# Designing an antibody Fv against ribosome-binding factor A

The starting design was an antibody Fv seated against the N-terminal helix and nearby loops of ribosome-binding factor A from Spirochaetota. All structures and binding effects described here came from computation, not experiment.

Target: MNEIRLKRVESLIRDKVSSLIMMGEVKDPRVDSTITLTRVKAAGDLASARVWVSSFGGEEATQRAVKGLNNAAGFIQSRLGKEIHMRNTPKLYFSADNSIREGLMVNQLIDEVVSSTSHEDDGVN

Starting design: VH: QVQLVQSGAEVKKPGASVKVSCKGSGYTFTVHYMHWVRQAPGQRLEWIGEIGPKSGETKYNQKFKGRVTLTVDISASTAYMELSSLRSEDTAVYYCAREEFFLLQGLIDIWGQGTLVTVSS VL: DVVMTQSPLSLPVTPGEPASISCRSSQSLLDDDGWNWLNWYLQKPGQSPQLLIYGASNRFSGVPDRFSGSGSGTDFTLKISRVEAEDVGVYYCMQLSEYPFTFGQGTKVEIK

Co-folded model of the target and the binder:
């Protein structure tokens, strides 16, 4: 997929998932309006997408939110497919945005990734 | 029935600003990107930028950076292009154009009727 | 910027005869899924551009089958198998692979 189009898909995912959370449509009690989606990365074939989150309630609230969101991932995927007329609807994987734990990686990793740098495990907890 | 209707022609002096509107009808405004393109007399088409109507995210042609602002009013299904610090070289027909259906195909299929902006002293 | 170069820039045609327009890009428009980010437009006199071909070779809905697109990577062709009077206007190729999106110079097709 062209990178421009992939970024557009990532933006649509972020917007729709944020809306579902803000409107209270995700019914897991660990998910509430304190959650912010900080980054989305979709695979080029749209089979999957990783969604990073943080919470105004701090790191512990963020970890609870991640568990709730992953528990609801199938519901969120279904709603994403119905409300945004996408050709493919990726399977969603939620991760905490832990800027303290990853601060060193941002400064060092960019070039090496590895991983492929980082592709396969970007955003893995 | 899908259409884009633009605001009327404008005459401006150098240094002024212009804001062109583009109202979409007959489709779901919030899922399709809006592009702005201009054509100076006798010249090729020139891409100005794009906006995602729901997110408000923009991308601009660097040629216009700092002078162009794209916005949307979702409740009115209307996109806007504002161009500031106008010069005589900005005299052109300005088009809005929708990128239709799947973002993955590049279907810029519906174009507004165009808005002539004339910049003269 | 990706430079789009069309030839010819002027194409007088006899009705009923074929026409062919070349478009070349300064870099490949082919993505890793095999899609070419190239569109063809027709701008009839006094009108807005109208989409003819997307993805280099896909005819847009309602476009007559006398129009066909071909090519890949950097070299693309629009063909009209039998030109009709309604086909007059300026034809543009447009790349959508890399910002800023850019157009060719245009090819003016006219009846001679």
């Amino acid at each position: 997929m062209n990178e421009i189009r992939l970024k557009r898909v990532e933006s649509l995912i972020r917007d729709k998932v944020s809306s579902l959370i803000m409107m209270g449509e995700v019914k897991d009690p660990r998910v509430d309006s304190t959650i912010t989606l900080t980054r989305v990365k979709a695979a080029g074939d749209l089979a999957s997408a990783r969604v990073w989150v943080s919470s105004f309630g701090g790191e512990e609230a963020t970890q609870r939110a991640v568990k709730g969101l992953n528990n609801a991932a199938g519901f969120i995927q279904s709603r994403l497919g119905k409300e945004i007329h996408m050709r493919n609807t990726p399977k969603l994987y939620f991760s905490a945005d832990n800027s303290i734990r990853e601060g060193l990686m941002v400064n060092q990793l960019i070039d090496e990734v590895v991983s492929s740098t980082s592709h396969e495990d970007d955003g893995v907890n | 029935q899908v259409q884009l209707v633009q605001s009327g022609a404008e005459v401006k002096k150098p240094g002024a600003s212009v804001k062109v509107s583009c109202k979409g009808s007959g489709y779901t405004f919030t899922v399709h990107y809006m592009h702005w393109v201009r054509q100076a007399p006798g010249q090729r088409l020139e891409w100005i930028g794009e906006i995602g109507p729901k997110s408000g995210e923009t991308k601009y042609n660097q040629k216009f950076k700092g002078r162009v602002t794209l916005t949307v009013d979702i409740s009115a299904s209307t996109a806007y292009m504002e161009l500031s610090s106008l010069r005589s070289e900005d005299t052109a027909v300005y088009y809005c154009a929708r990128e239709e259906f799947f973002l993955l195909q590049g279907l810029i299929d519906i174009w507004g009727q165009g808005t002539l902006v004339t910049v003269s002293s | 910027d990706v430079v789009m170069t069309q030839s010819p820039l002027s194409l007088p045609v006899t009705p009923g005869e074929p026409a062919s327009i070349s478009c070349r890009s300064s870099q490949s428009l082919l993505d890793d899924d095999g899609w070419n980010w190239l569109n063809w437009y027709l701008q009839k006199p006094g009108q807005s551009p109208q989409l003819l071909i997307y993805g280099a070779s896909n005819r847009f809905s309602g476009v007559p089958d006398r129009f066909s697109g071909s090519g890949s990577g950097t070299d693309f062709t629009l063909k009209i198998s039998r030109v009709e009077a309604e086909d007059v206007g300026v034809y543009y190729c447009m790349q959508l692979s890399e910002y800023p999106f850019t157009f060719g110079q245009g090819t003016k097709v006219e009846i001679k």

Binder residues carry HC (heavy chain) or LC (light chain), and unlabelled residues belong to the target. Numbering is sequential along each chain.

The heavy chain surrounded Arg8: HC Tyr33 lay against it, while HC Glu50 and HC Glu99 formed salt bridges with it. The light chain covered the target's N-terminal end, with CDR-L1 meeting Met1, Asn2 and Arg5, and CDR-L3 meeting Asn2, Ile4 and Arg5. Each mutant was built from, and compared with, the best design so far, called the incumbent.

## 1. LC L96P

LC Leu96, in CDR-L3, hydrogen-bonded to Arg5 through its backbone. As a variant of the incumbent, LC L96P was predicted to be a weaker binder. It could not be placed reliably on the target. Proline restricts the backbone and may have distorted the loop presenting that bond.

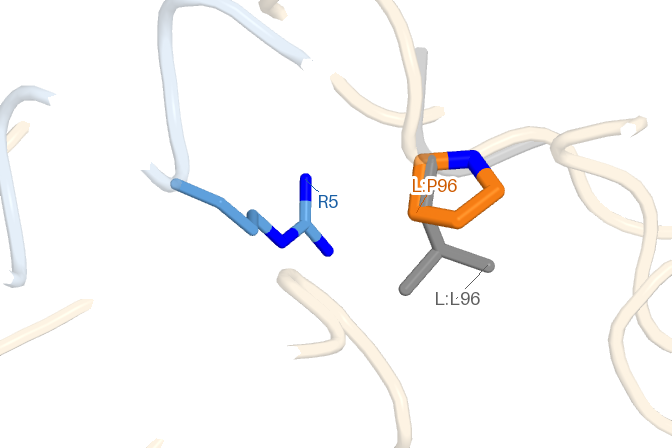
LC L96P near target Arg5, overlaid on the earlier design's pose, with the old side chain gray, the new one orange and the target blue. These views use one predicted model apiece and draw its polar contacts as dashes; the text follows the consensus of the predictions, so the two can differ.

## 2. HC Y33A/E50Q

HC Tyr33 in CDR-H1 and HC Glu50 in CDR-H2 both held Arg8. The Y33A/E50Q mutant was modelled as a weaker binder than the incumbent. No dependable pose emerged. Losing an aromatic surface and a negative charge probably left Arg8 poorly accommodated, though either mutation could have been responsible.

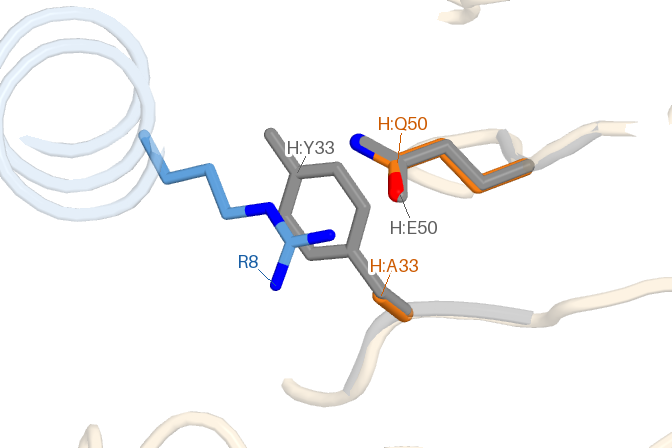
HC Y33A/E50Q around target Arg8, overlaid on the earlier design's pose.

## 3. HC E57P

HC Glu57, in CDR-H2, hydrogen-bonded to Ser11. The prediction classed E57P as affinity-neutral, and the incumbent stayed. Proline gave up the bond and rested against Val124, suggesting that the bond mattered little or that the new contact offset its loss.

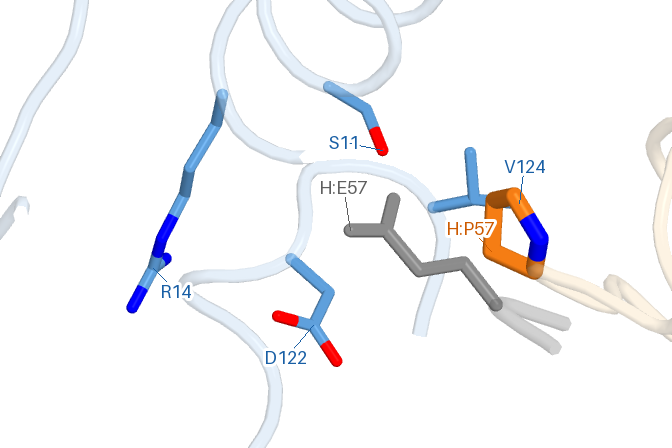
HC E57P with target Ser11, Arg14, Asp122 and Val124.

## 4. HC Y33F / LC F101S

HC Tyr33 lay against Arg8, and LC Phe101, in CDR-L3, against Ile4. With phenylalanine and serine in their respective places, the Fv was predicted to bind more weakly. Its placement was uncertain. Serine offers little hydrophobic surface to an isoleucine, but the missing tyrosine hydroxyl could also have contributed.

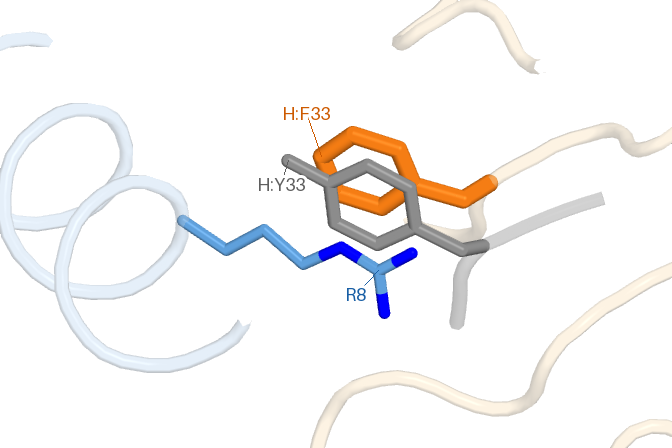
HC Y33F beside target Arg8.

## 5. HC Y33E/L104W / LC Y99M

HC Tyr33 contacted Arg8, HC Leu104 in CDR-H3 touched Met1 and Val9, and LC Tyr99 in CDR-L3 covered Ile4. The triple mutant was computed to be a weaker binder than the incumbent. It yielded no trustworthy pose. Every mutant lacking HC Tyr33 had fared worse, hinting that tyrosine suited Arg8, although each carried other mutations.

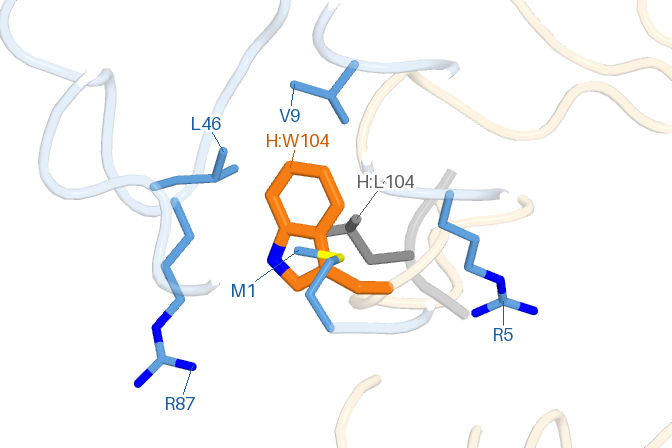
HC L104W among target Met1, Arg5, Val9, Leu46 and Arg87.

## 6. LC S97G/Y99F

In CDR-L3, LC Ser97 bonded to Asn2 through its backbone, and LC Tyr99 leaned on Ile4. The predicted classification of S97G/Y99F was affinity-neutral, so the starting design remained the incumbent. Both contacts survived, presumably because neither required the hydroxyl groups that were removed.

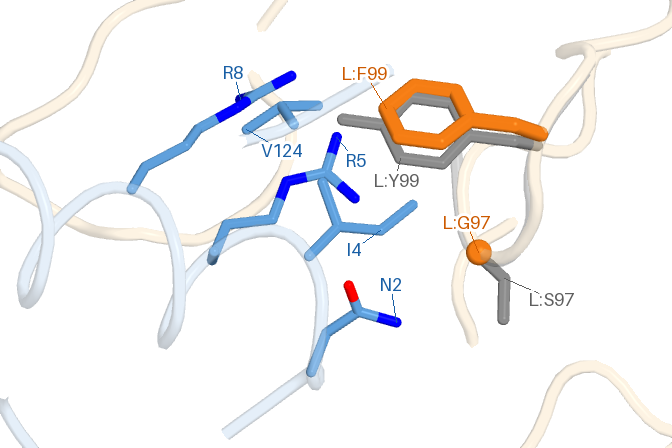
LC S97G/Y99F with target Asn2, Ile4, Arg5 and Arg8.

## 7. HC G52K / LC D33S

HC Gly52, in CDR-H2, had no consistent target contact, while LC Asp33, in CDR-L1, hydrogen-bonded to the Met1 backbone. As a variant of the incumbent, this mutant was predicted to be a stronger binder, and both mutations were carried forward.

HC Lys52 formed a salt bridge with Asp15, LC Ser33 only grazed Met1, and HC Leu104 gained contact with Met86. Reaching an acidic residue farther along the helix plausibly helped, but the lysine was not tested alone.

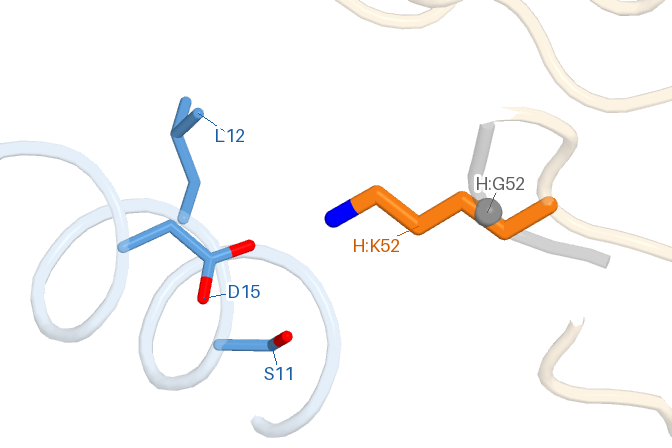
HC G52K with target Ser11, Leu12 and Asp15.

## 8. LC D31I

LC Asp31, in CDR-L1, sat against Met1 and Asn2 and hydrogen-bonded to the Asn2 backbone. The D31I mutant was predicted to be a far weaker binder than the incumbent. Modelling did not settle on a pose. Isoleucine's side chain cannot accept a hydrogen bond, so an anchor at the target's N-terminus was probably lost.

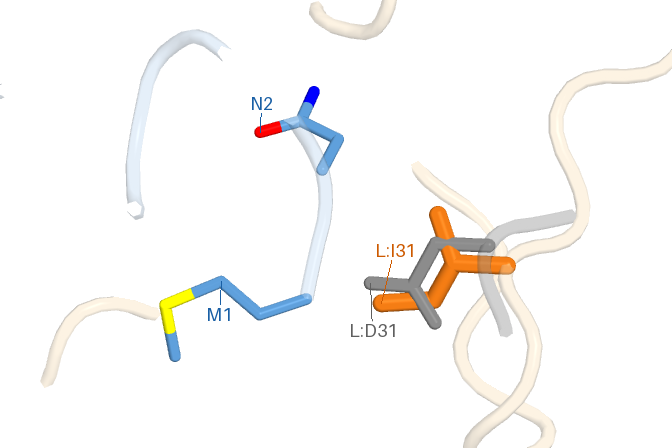
LC D31I near target Met1 and Asn2, overlaid on the earlier design's pose.

## 9. HC F102M / LC D31T

HC Phe102, in CDR-H3, lay against Glu83, Ile84 and His85, while LC Asp31 held Met1 and Asn2. The calculation classed this pair of mutations as strongly affinity-reducing. The new contacts could not be assigned. A second large loss on replacing LC Asp31 suggested a need for its carboxylate, although removing the heavy-chain ring may also have hurt.

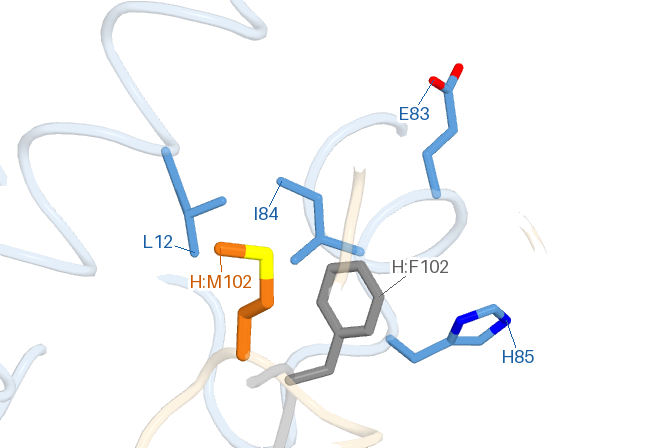
HC F102M with target Leu12, Glu83, Ile84 and His85.

## 10. LC L96Y

LC Leu96 still made its backbone hydrogen bond to Arg5. With tyrosine there, the Fv was expected to be a much weaker binder. No reliable complex was obtained. A backbone contact alone did not explain why both proline and tyrosine fared poorly; leucine's size and shape may have supported the loop.

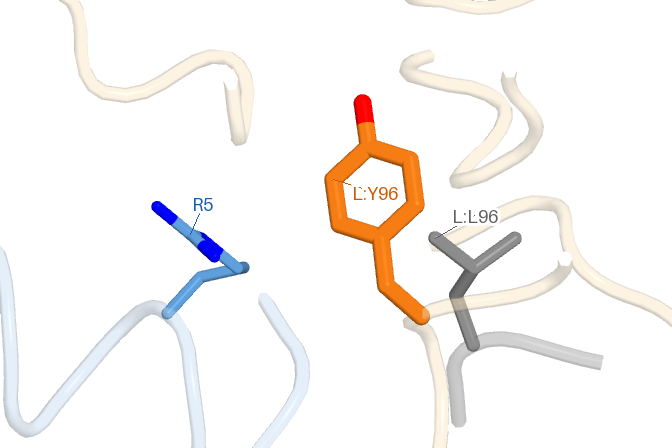
LC L96Y beside target Arg5.

## 11. LC S33W/W37Q

In CDR-L1, LC Ser33 scarcely reached Met1, whereas LC Trp37 rested against Asn2 and Arg5. The S33W/W37Q mutant was modelled as a far weaker binder than the incumbent. Its pose was unresolved. Added bulk near Met1 or a poorly suited glutamine could have been responsible, and the two were not separated.

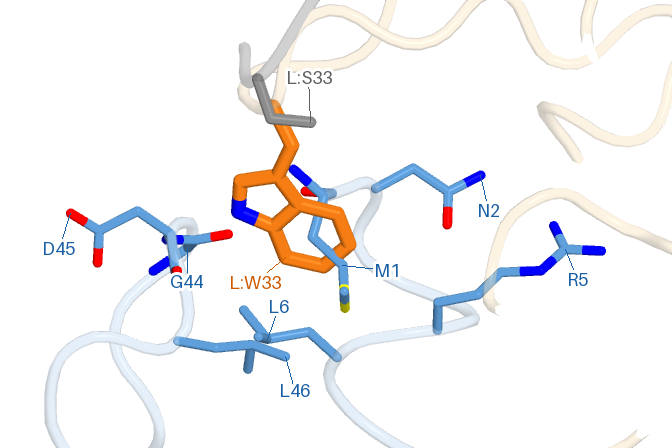
LC S33W near target Met1, Asn2, Arg5 and Leu46, overlaid on the earlier design's pose.

## 12. LC S97D

LC Ser97 bonded to Asn2 through its backbone only. The prediction classed S97D as affinity-enhancing, making this mutant the incumbent. Aspartate kept the backbone bond and added a side-chain hydrogen bond to Asn2. Pairing a carboxylate with that polar residue probably explained the gain, which came even though the bridge from HC Lys52 to Asp15 was lost.

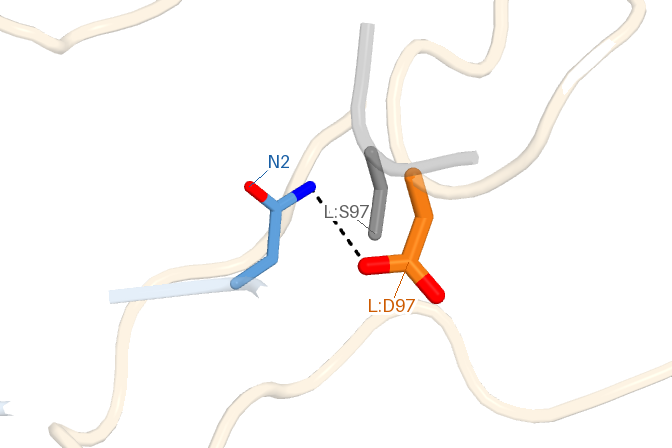
LC S97D beside target Asn2.

## 13. HC E99A/L104K / LC E98D

In CDR-H3, HC Glu99 formed salt bridges with Arg5 and Arg8, and HC Leu104 touched Met1 and Val9. LC Glu98, in CDR-L3, merely brushed Ile4. As a variant of the incumbent, the triple mutant was predicted to be a weaker binder.

It adopted a different pose, in which HC Ala99 had no lasting contact, HC Lys104 grazed Leu12 and LC Asp98 met Asn2. Removing an acid and adding a base near an arginine-rich surface was probably unfavorable, though no mutation was isolated.

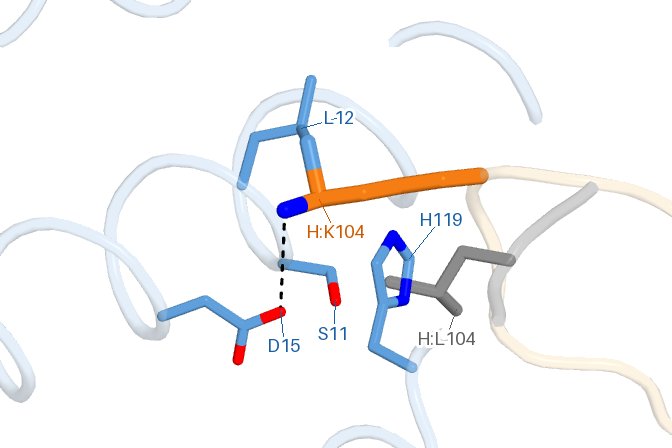
HC L104K with target Ser11, Leu12, Asp15 and His119, the earlier binder overlaid on the new pose.

## 14. HC G106I / LC W37S/D97S

HC Gly106, in CDR-H3, hardly touched Arg5. LC Trp37 lay against Asn2 and Arg5, and LC Asp97 bonded to Asn2 through both backbone and side chain. This mutant was computed to be a far stronger binder than the incumbent, and all three mutations were carried forward.

The pose shifted. HC Ile106 packed against Arg8, LC Ser37 only brushed Arg5, and the restored LC Ser97 kept the backbone bond to Asn2. Elsewhere, HC Val31 reached Asp15, HC Glu50 gained a salt bridge with Lys7, and HC Lys52 hydrogen-bonded to Ser11. In exchange, HC Glu99 lost its bridge to Arg5, HC Leu104 left Val9, and LC Asp31 lost a bond to the Met1 backbone.

Adding bulk on one chain while removing it from the other may have let the helix settle more snugly. No single mutation could be credited, but LC Trp37 and LC Asp97 were evidently dispensable in this setting.

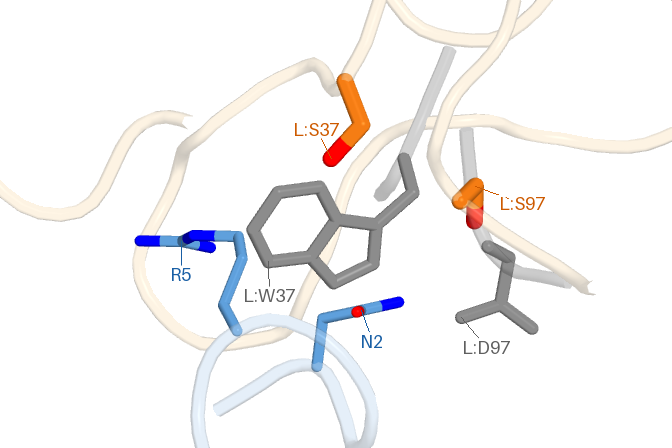
LC W37S/D97S with target Asn2 and Arg5.

## 15. HC K52G/F101L/Q105Y

In the incumbent, HC Lys52 bonded to Ser11 and again bridged to Asp15. In CDR-H3, HC Phe101 covered Arg8, Val9 and Leu12, while HC Gln105 skimmed Arg5. The predicted classification of this mutant was strongly affinity-reducing.

HC Gly52 made no stable contact, HC Leu101 kept Arg8 and Val9 but lost Leu12, and HC Tyr105 remained at the fringe of Arg5. The lost polar bonds and reduced hydrophobic cover probably outweighed a new contact between HC Lys54 and Asp15.

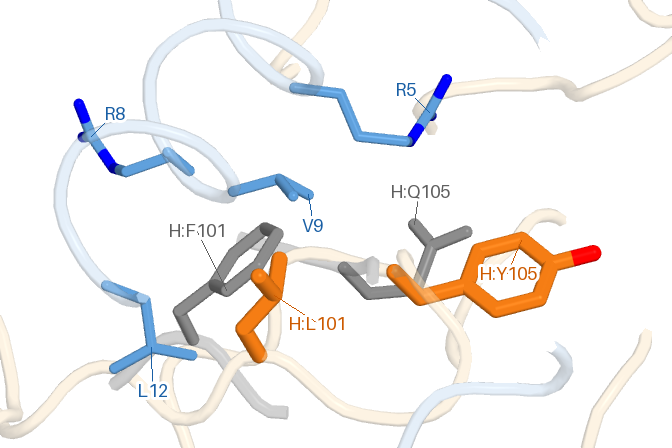
HC F101L/Q105Y with target Arg5, Arg8, Val9 and Leu12.

## 16. LC E98S/Y99K

LC Glu98 lightly touched Ile4, while LC Tyr99 lay against Ile4 and now hydrogen-bonded to Arg8. With E98S/Y99K, the Fv was predicted to be a weaker binder. LC Ser98 stayed peripheral. LC Lys99 still met Ile4 but brought a positive charge close to Arg8, and HC Glu50 lost its bridge to Lys7. Charge repulsion was a likely contributor.

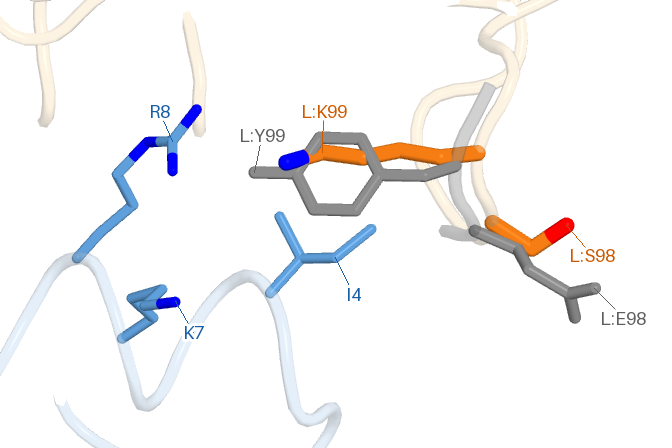
LC E98S/Y99K with target Ile4, Lys7 and Arg8.

## 17. HC V31D

HC Val31, in CDR-H1, rested against Asp15. The calculation classed V31D as affinity-neutral, and the incumbent was retained. HC Asp31 made only glancing contact with Lys16, while LC Ser33 gained a hydrogen bond to the Met1 backbone. The valine contact apparently contributed little, or its loss was offset.

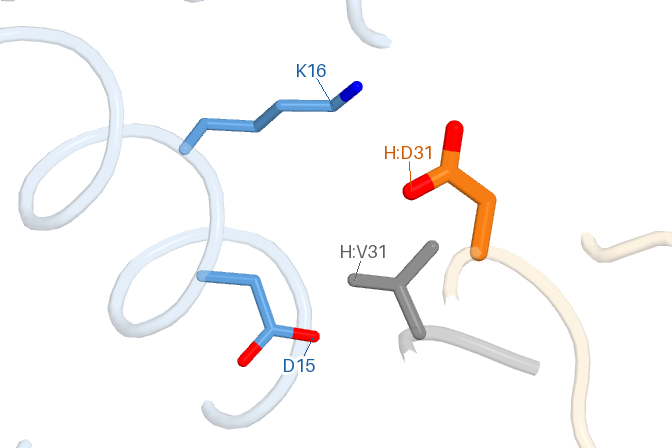
HC V31D with target Asp15 and Lys16.

## The resulting design and what the target wanted

The best design was mutant 14, predicted to bind far more strongly than the start, with a confidently modelled interface. Its net mutations were HC G52K/G106I and LC D33S/W37S.

Final design: VH: QVQLVQSGAEVKKPGASVKVSCKGSGYTFTVHYMHWVRQAPGQRLEWIGEIKPKSGETKYNQKFKGRVTLTVDISASTAYMELSSLRSEDTAVYYCAREEFFLLQILIDIWGQGTLVTVSS VL: DVVMTQSPLSLPVTPGEPASISCRSSQSLLDDSGWNSLNWYLQKPGQSPQLLIYGASNRFSGVPDRFSGSGSGTDFTLKISRVEAEDVGVYYCMQLSEYPFTFGQGTKVEIK

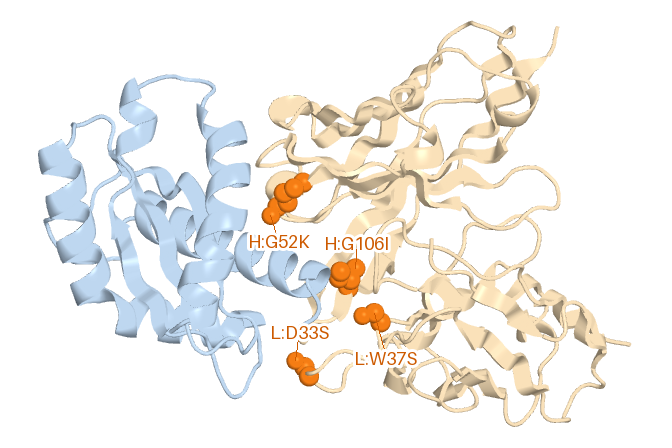
The whole final complex, with the target pale blue, the binder pale orange and the side chains that differ from the start as orange spheres.

The predictions favored a binder that met the basic helix with acids and hydrophobic packing together. HC Glu50 and HC Glu99 paired with Arg8, while HC Glu50 and the apparently more tolerant HC Glu57 paired with Lys7. HC Tyr33, HC Phe101 and HC Ile106 enclosed Arg8, with the phenylalanine extending over Val9 and Leu12. Positive charge suited HC position 52, within reach of Ser11 and Asp15, and HC Leu103 and HC Leu104 supplied aliphatic contact with the neighboring target loops.

At the target's N-terminal end, the predictions favored LC Asp31 for the Asn2 backbone and the Arg5 charge, aromatic rings at LC positions 99 and 101 for Ile4, and leucine at LC position 96. LC position 97 accepted glycine, serine or aspartate, each preserving the backbone bond to Asn2. Although much of the evidence came from combined mutations, the predictions argued against replacing LC Asp31 or LC Leu96, stripping acids or rings from around Arg8, and placing lysine near the target's arginines.